# Side-chain replacements in a minibinder for a ricin B lectin domain protein

The target was a ricin B lectin domain-containing protein from Pseudomonadota.

Target sequence: MSTQQKIIQWQLNTSFAIGVPDQISGSPLVLSKISGGRNAIWDVDLAKNVILLTASGNTLAIDFANGQAGNQVPLVLSPYNGTPTPTQQWSFLIKGGYITSLANTSLVIDVKSRVATDGQPIWGYTFNGSPAQQWKAYDPFAALALIENEAAEPA

Starting binder sequence: DYEESLRSFAPFIEITVDELKANTTLFRQFLEARSSFRNVRSPSDFDKAIAYAFEVKRDFRAQRAQ

Structure prediction before any mutation:
């Protein structure tokens, strides 16, 4: 198995990560608090360039809505059978700190409106280098320190 | 993956990777925690995996303070 389990943390506000409200095909990707119920663990397969939902048993992948890559297109979970479609393929390496679509390398994963809110939409967006487009993938154990610090922070 | 998990968990419980590997009880607990993250199938499973990792840290801190 060439996958690595990650929490995918937003760099503009490190209390948030890529999550899903539902663990089903068609579910939108949303921001979630790292300690929140929408947070997800992703199996990142660097050989096939897919990002798979661990909770689905790796049967759901991050994709563009309707399988069509484009600017301002929402990201969703879609079925994965072991052979990725082009819009299910992402690279963490082409642009360090960004998650770039292999269907269209001008597009990256972005947080709509840069709002740090639980449930905020995540979409594909033209690369501009803004903080809304910056992510870091961590082993789930690395998130434990972040969760511990969040609980200790004054309101 | 596995090595990244070790390098993340050991500092979380405030020991070195070598110390973690040498402590049979802690190493078994590390493997259990790692397995629980890999087997997450629900938000409840995720919460339980987190809770277990914190339980290991709390219990180890208590033992070390004695």
């Amino acid at each position: 198995m060439s996958t690595q389990q990650k929490i995918i943390q937003w760099q503009l506000n490190t209390s948030f990560a890529i999550g899903v409200p539902d663990q089903i095909s068609g579910s939108p990707l949303v921001l979630s608090k790292i300690s929140g119920g929408r947070n997800a663990i992703w199996d990142v397969d660097l050989a096939k360039n897919v990002i798979l939902l661990t909770a689905s048993g790796n049967t759901l992948a991050i994709d563009f809505a309707n399988g069509q890559a484009g600017n301002q297109v929402p990201l969703v979970l879609s079925p994965y059978n072991g052979t990725p479609t082009p819009t299910q393929q992402w690279s963490f390496l082409i642009k360090g700190g960004y998650i770039t679509s292999l269907a269209n390398t001008s597009l990256v994963i972005d947080v709509k409106s840069r709002v740090a809110t639980d449930g905020q939409p995540i979409w594909g967006y033209t690369f501009n280098g803004s903080p809304a487009q910056q992510w870091k993938a961590y082993d789930p154990f690395a998130a434990l320190a972040l969760i511990e610090n969040e609980a200790a922070e004054p309101a | 993956d596995y090595e990244e998990s070790l390098r993340s968990f050991a500092p979380f419980i405030e020991i070195t990777v070598d110390e973690l590997k040498a402590n049979t009880t802690l190493f078994r607990q590390f493997l259990e925690a790692r397995s629980s993250f890999r087997n997450v199938r629900s938000p409840s499973d995720f919460d339980k995996a987190i809770a277990y990792a914190f339980e290991v840290k709390r219990d180890f801190r208590a033992q070390r303070a004695q």

All structures and outcomes here are computed predictions, and real binding may differ.

## Lysine 57 to histidine

Lys57, in the binder's fourth helix, formed a salt bridge with the target's Glu148. The histidine variant was predicted to bind far worse, with no reliable placement on the target. Shorter and mostly uncharged, histidine probably could not maintain the bridge.

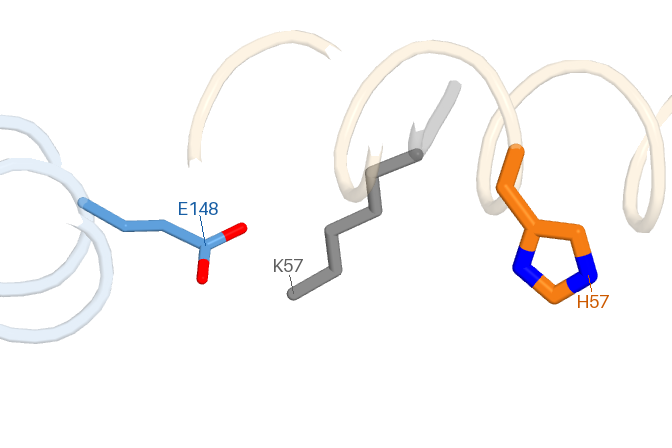
Lysine 57 to histidine, overlaid on the parent's pose near Glu148, with the old side chain gray, the new one orange and target residues blue. Each close-up shows one of several predicted models, with close polar atoms joined by dashes; the discussion ignores those that don't recur across predictions.

## Valine 40 to isoleucine

The binder's loop residue Val40 rested against the target's Ile41. The prediction for isoleucine was a loss. It only grazed target Ile41, Thr54 and Ala55, and the binder's neighboring Arg41 left Ala55, suggesting that the extra bulk shifted the loop.

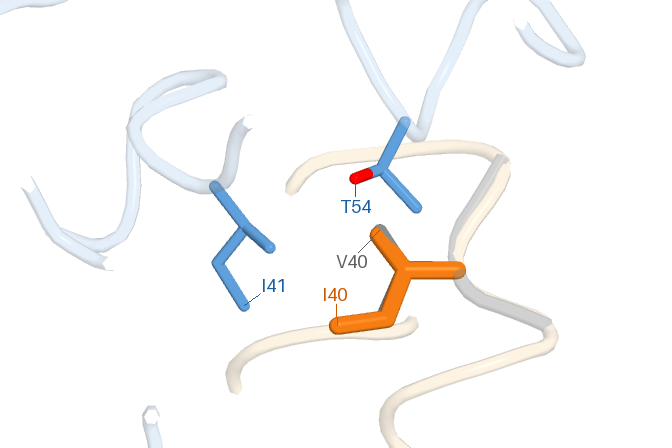
Valine 40 to isoleucine, beside target Ile41 and Thr54.

## Phenylalanine 12 to leucine

Phe12, in the binder's first helix, lay against the target's Leu144. The leucine variant came out as likely much looser than the parent sequence, and its position was uncertain. Leucine is hydrophobic too, so the broad aromatic ring may have been what mattered.

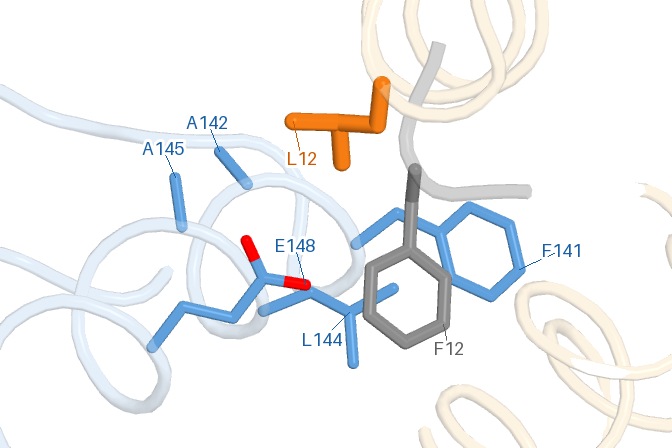
Phenylalanine 12 to leucine, with target Phe141, Leu144 and Ala145.

## Leucine 31 to lysine and phenylalanine 46 to glutamine

Leu31, in the binder's third helix, had no lasting target contact, while Phe46, in the fourth, touched target Ile7, Asn39 and Ile41. Compared with the parent sequence, this variant was predicted to bind better.

Lys31 also stayed clear of the target. Gln46 kept the Ile41 contact and hydrogen-bonded to the backbone of target Arg38 and Ala40. Nearby, the binder's Arg41 gained a backbone hydrogen bond to target Gln23, and its Pro43 met the target loop, though binder Glu4 and Arg38 lost contacts. An amide plausibly suits exposed loop backbone better than a ring does, but neither replacement was tested alone. Both were carried forward.

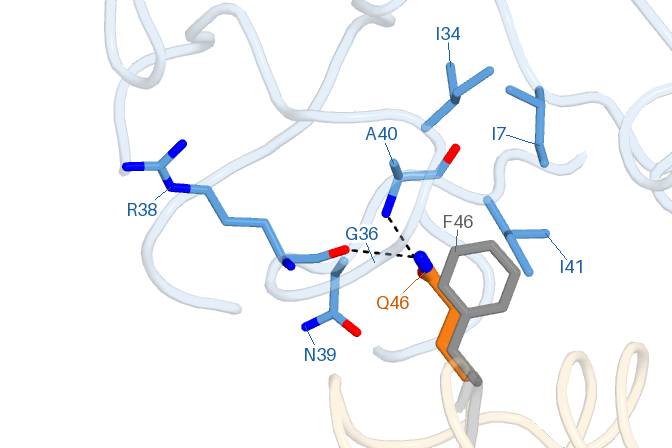
Phenylalanine 46 to glutamine, with target Arg38, Asn39, Ala40 and Ile41.

## Alanine 33 to methionine and phenylalanine 37 to valine

In the binder's third helix, Ala33 touched the target's Phe141. Phe37 lay against target Ile41, Pro140 and Phe141 and made a backbone hydrogen bond with Gln5. With these replacements, the binder's modelled hold loosened sharply, and no dependable complex emerged. Methionine may have crowded Phe141, valine may have left a cavity, or both.

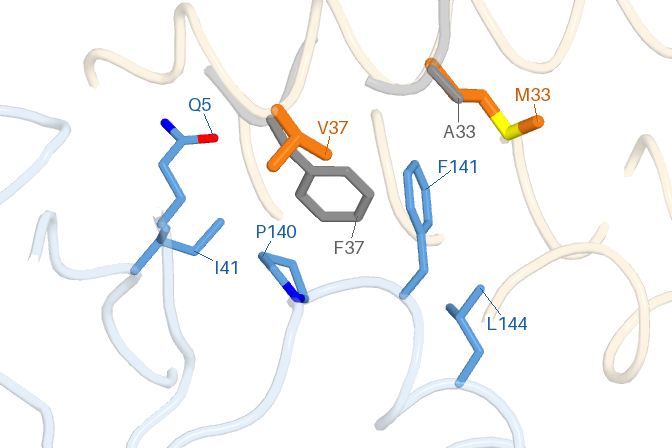
Alanine 33 to methionine and phenylalanine 37 to valine, with target Ile41, Pro140 and Phe141.

## Valine 40 to isoleucine and phenylalanine 54 to arginine

The binder's Val40 now only brushed the target, while Phe54, in the fourth helix, covered target Leu144, Ile147 and Glu148. Predicted engagement fell steeply, leaving no credible binding position. Arginine could in principle pair with Glu148, but it probably covered the hydrophobic patch poorly. Isoleucine 40, already unfavorable alone, may have contributed.

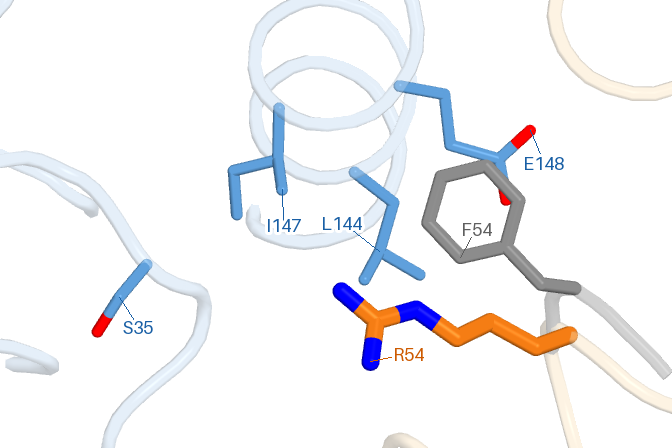
Phenylalanine 54 to arginine, with target Leu144, Ile147 and Glu148.

## Serine 8 to methionine and arginine 41 to lysine

Ser8, in the binder's first helix, touched target Phe141 and Ala142. The binder's loop residue Arg41 hydrogen-bonded with target Gln23 and the Thr54 backbone, and leaned on Ala55. This variant was expected to bind worse.

Met8 kept serine's contacts, but Lys41 lost the hydrogen bonds and scarcely reached Ala55. Binder Pro43 and Gln46 also lost contacts, although Arg61 gained a salt bridge to target Glu148. Losing arginine's branched hydrogen-bonding tip is a plausible cause, though it was not isolated.

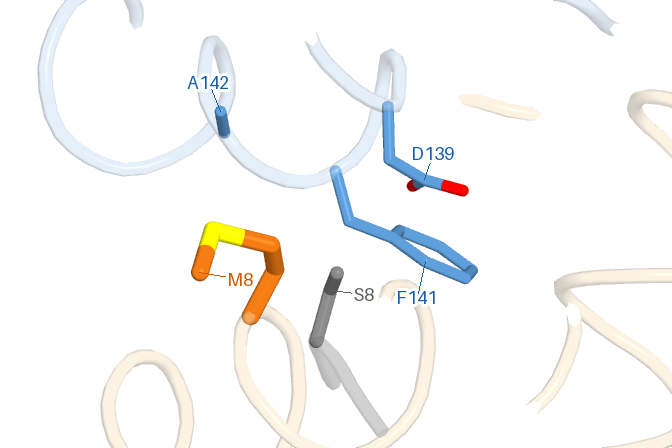
Serine 8 to methionine, with target Asp139, Phe141 and Ala142.

## Phenylalanine 37 to methionine

The binder's Phe37 bridged target Ile41, Pro140 and Phe141, with a backbone hydrogen bond to Gln5. The computed result for methionine was a loss. It touched the same hydrophobic residues, but the Gln5 bond passed to the binder's Arg38, and binder Arg41, Pro43 and Gln46 lost or changed partners. A rigid ring probably seats this region better than a flexible chain.

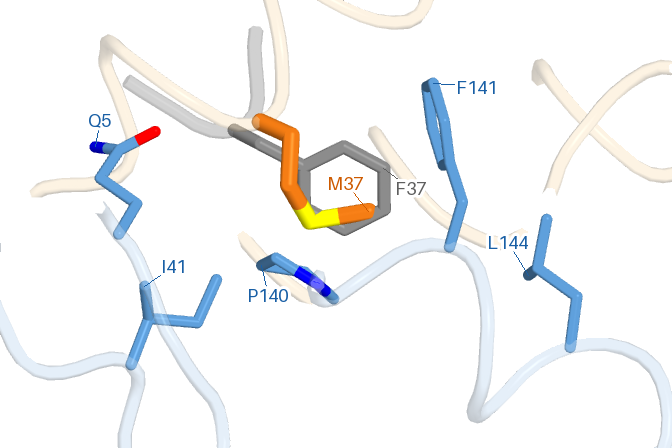
Phenylalanine 37 to methionine, with target Gln5, Ile41, Pro140 and Phe141.

## Proline 11 to alanine

Pro11 sat in the binder's first helix without a persistent target contact. The alanine variant emerged from modelling as likely tighter than the parent sequence. Ala11 made no steady contact either, but binder Ser8 gained one with target Asp139, while Pro43 lost one with target Arg38. Proline lacks the backbone NH that helices rely on, so alanine may have steadied the helix carrying Ser8, Phe9 and Phe12. It was carried forward.

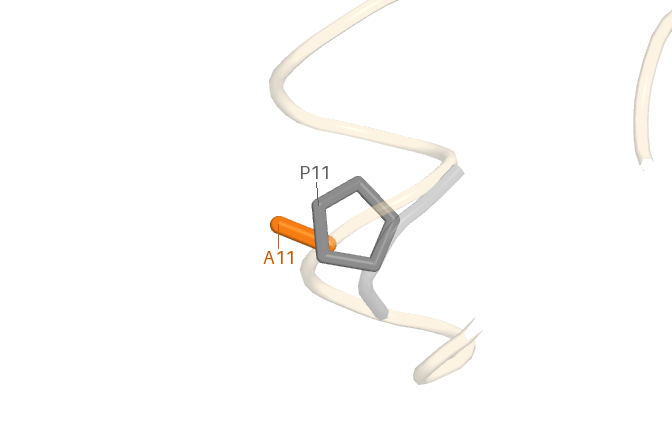
Proline 11 to alanine, with no target residue near enough to draw.

## Phenylalanine 9 to glycine

Phe9, in the binder's first helix, pressed against the target's Phe141. Relative to the parent sequence, the glycine variant was predicted to bind far worse and could not be placed with confidence. Glycine removed the ring that met Phe141 and may also have weakened the helix.

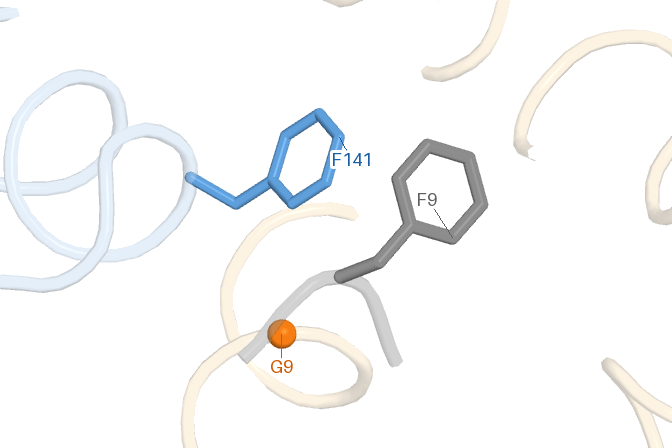
Phenylalanine 9 to glycine, overlaid on the parent's pose beside target Phe141.

## Aspartate 47 to leucine

Asp47, in the binder's fourth helix, made only glancing contact with target Ile34 and Ser35. With leucine, the predicted hold tightened. Leu47 settled against Ser35, with no other contact changes. A nonpolar side chain probably lies against this loop more easily than a carboxylate, which prefers to stay in water, and leucine also favors helices. It joined the parent sequence.

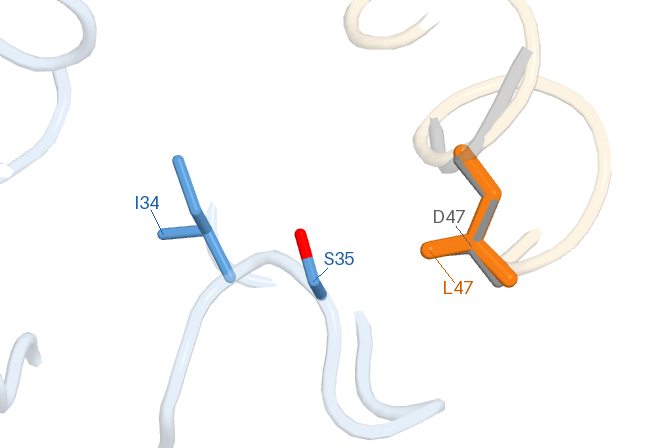
Aspartate 47 to leucine, beside target Ile34 and Ser35.

## Valine 40 to serine

The binder's Val40 skimmed target Asn39, Ile41, Thr54 and Ala55. Modelled engagement stayed about the same with serine. Ser40 likewise made only faint contacts, and binder Pro43 regained target Arg38. This position seemed to tolerate a smaller side chain more readily than a larger one. The parent sequence kept valine.

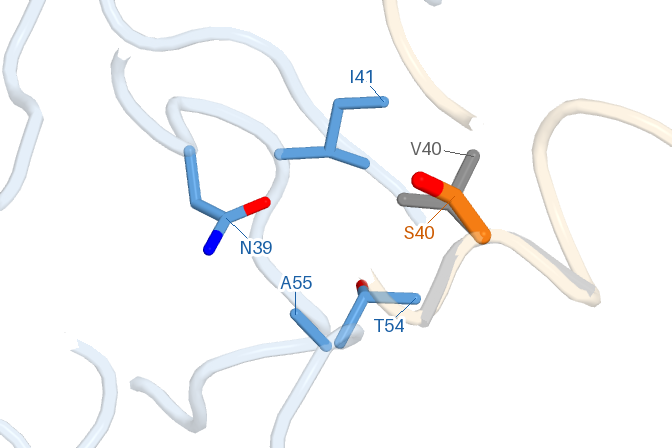
Valine 40 to serine, with target Asn39, Ile41, Thr54 and Ala55.

## Phenylalanine 9 to isoleucine and arginine 41 to glutamine

The binder's Phe9 met target Phe141, and its Arg41 engaged target Gln23, Thr54 and Ala55. This variant was expected to bind far worse, and its placement was unresolved. Isoleucine lacks the ring and glutamine lacks arginine's reach and charge, so either could have been responsible.

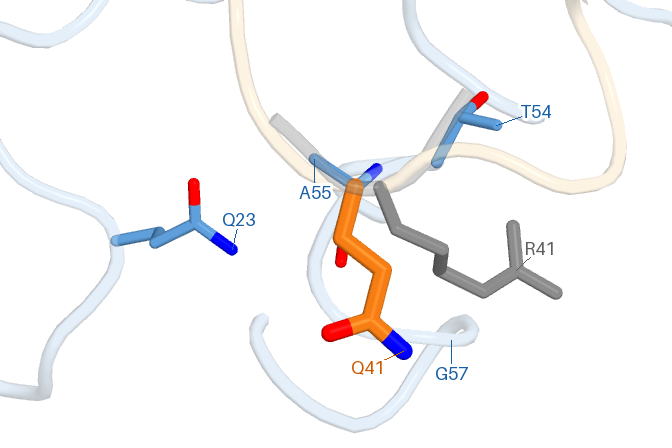
Arginine 41 to glutamine, overlaid on the parent's pose near target Gln23, Thr54 and Ala55.

## Serine 8 to glutamate and phenylalanine 9 to methionine

The binder's Ser8 touched target Asp139 and Phe141, and Phe9 also touched Phe141. The prediction was a large loss, without a trustworthy complex. Glutamate may have been repelled by Asp139, and methionine again removed the ring at position 9. Their effects could not be separated.

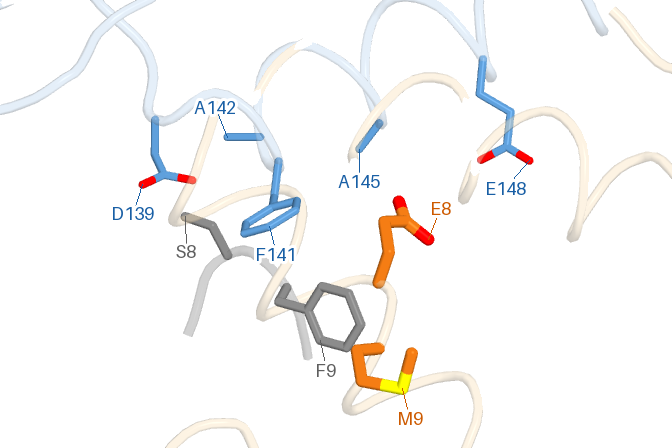
Serine 8 to glutamate and phenylalanine 9 to methionine, overlaid on the parent's pose near target Asp139 and Phe141.

## Phenylalanine 12 to proline

The binder's Phe12 now lay across target Leu144 and Ala145. The proline variant was modelled as much looser than the parent sequence, with no settled position. Proline gave up the aromatic surface and probably distorted the first helix.

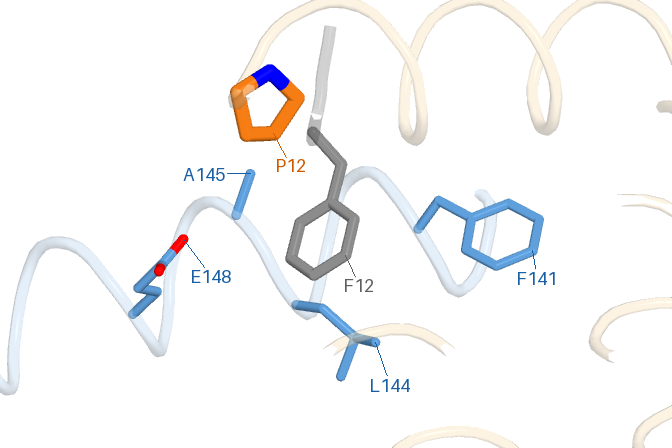
Phenylalanine 12 to proline, overlaid on the parent's pose near target Leu144 and Ala145.

## Phenylalanine 12 to methionine and proline 43 to histidine

The binder's Phe12 covered target Leu144 and Ala145, while Pro43, early in the fourth helix, touched target Gly37 and Asn39. Against the parent sequence, this variant was predicted to bind far worse, and no convincing arrangement was found. That fits a need for a ring at position 12, although histidine may also have crowded the target loop.

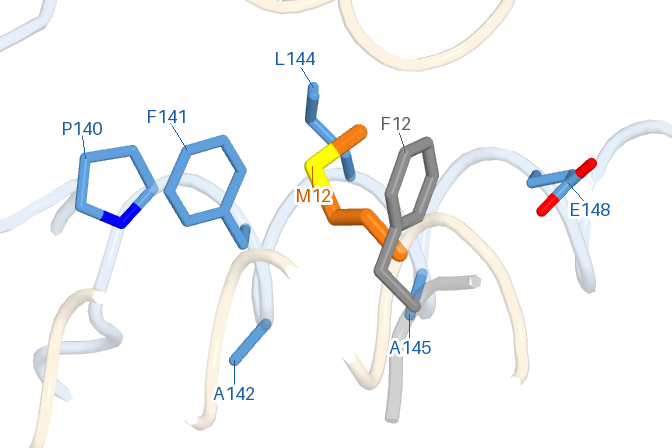
Phenylalanine 12 to methionine, with target Phe141, Leu144 and Ala145.

## Glutamate 4 to aspartate

Glu4, in the binder's first helix, formed a salt bridge with target Lys6 and touched the like-charged Asp139. With aspartate, the computed hold was essentially unchanged. Asp4 kept the bridge and stayed near Asp139 without resting on it, suggesting that side-chain length mattered little here. Glutamate stayed in the parent sequence.

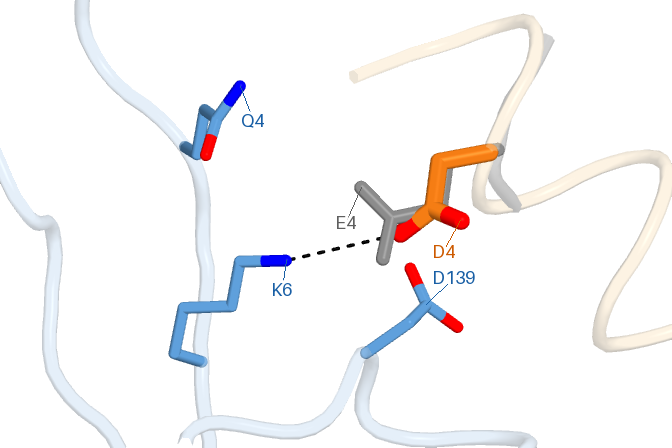
Glutamate 4 to aspartate, with target Lys6 and Asp139.

## Isoleucine 13 to methionine and alanine 33 to serine

Ile13, in the binder's first helix, had no steady target contact, and Ala33 touched target Phe141. Predicted engagement dropped sharply. Met13 stayed off the target and Ser33 still met Phe141, but binder Arg41, Ile50 and Ala53 lost contacts with target Ala55, Ile34 and Phe141, respectively. These changes do not readily explain so large a fall, and either replacement may have disturbed the binder's own packing.

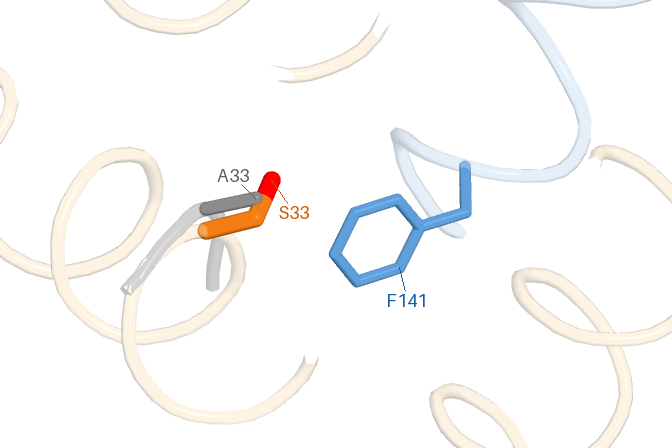
Alanine 33 to serine, beside target Phe141.

## Phenylalanine 12 to tyrosine

The binder's Phe12 rested on target Leu144 and Ala145. The tyrosine variant was expected to bind about equally well. Tyr12 kept those contacts and added a hydrogen bond to target Glu148. However, binder Arg61 lost a salt bridge it had formed with Glu148, Lys57 no longer lay against that residue, and Phe54 left Leu144. The ring apparently preserved the fit, while the hydroxyl traded one interaction for others. Phenylalanine was kept.

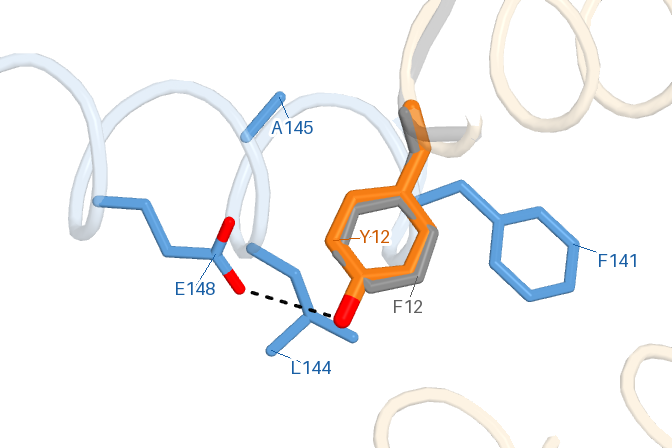
Phenylalanine 12 to tyrosine, with target Leu144, Ala145 and Glu148.

## The resulting design

The best design combined proline 11 to alanine, leucine 31 to lysine, phenylalanine 46 to glutamine and aspartate 47 to leucine. It was predicted to bind far better than the starting binder, with a confidently modelled interface.

Final binder sequence: DYEESLRSFAAFIEITVDELKANTTLFRQFKEARSSFRNVRSPSDQLKAIAYAFEVKRDFRAQRAQ

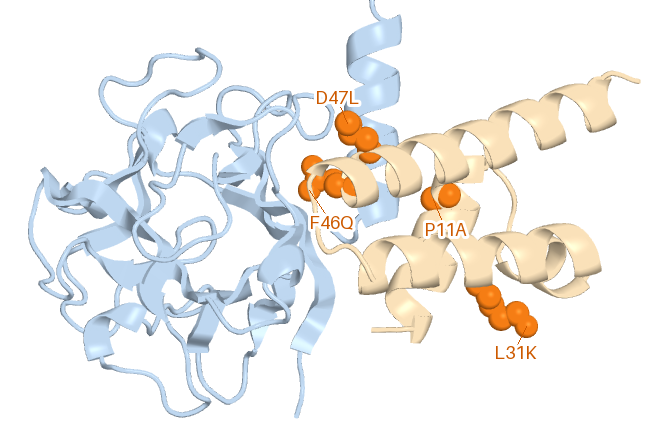
The final complex, with the target pale blue, the binder pale orange and the side chains that differ from the start as orange spheres.

## What the predictions favor

The predictions favor a hydrophobic cradle for the target helix bearing Phe141 and Leu144, built from the binder's Phe9, Phe12, Phe30, Ala33, Phe37, Ile50, Ala53 and Phe54. Every variant that gave up an aromatic ring at position 9, 12, 37 or 54 fared worse, though position 54 was only changed in a pair. Tyrosine was tolerated at 12. Alanine appears safest at 33, also on paired evidence.

At the edges, they favor an acidic residue at binder position 4 for target Lys6, and lysine at 57, alongside Arg61, for target Glu148. Facing the target's loops, they favor arginine at 41, leucine at 47 and glutamine at 46, where it reaches exposed backbone, although its gain came together with Lys31.

They argue against proline at binder positions 11 and 12, extra bulk at 40 and, less certainly, anything large or acidic at 8, next to the target's Asp139.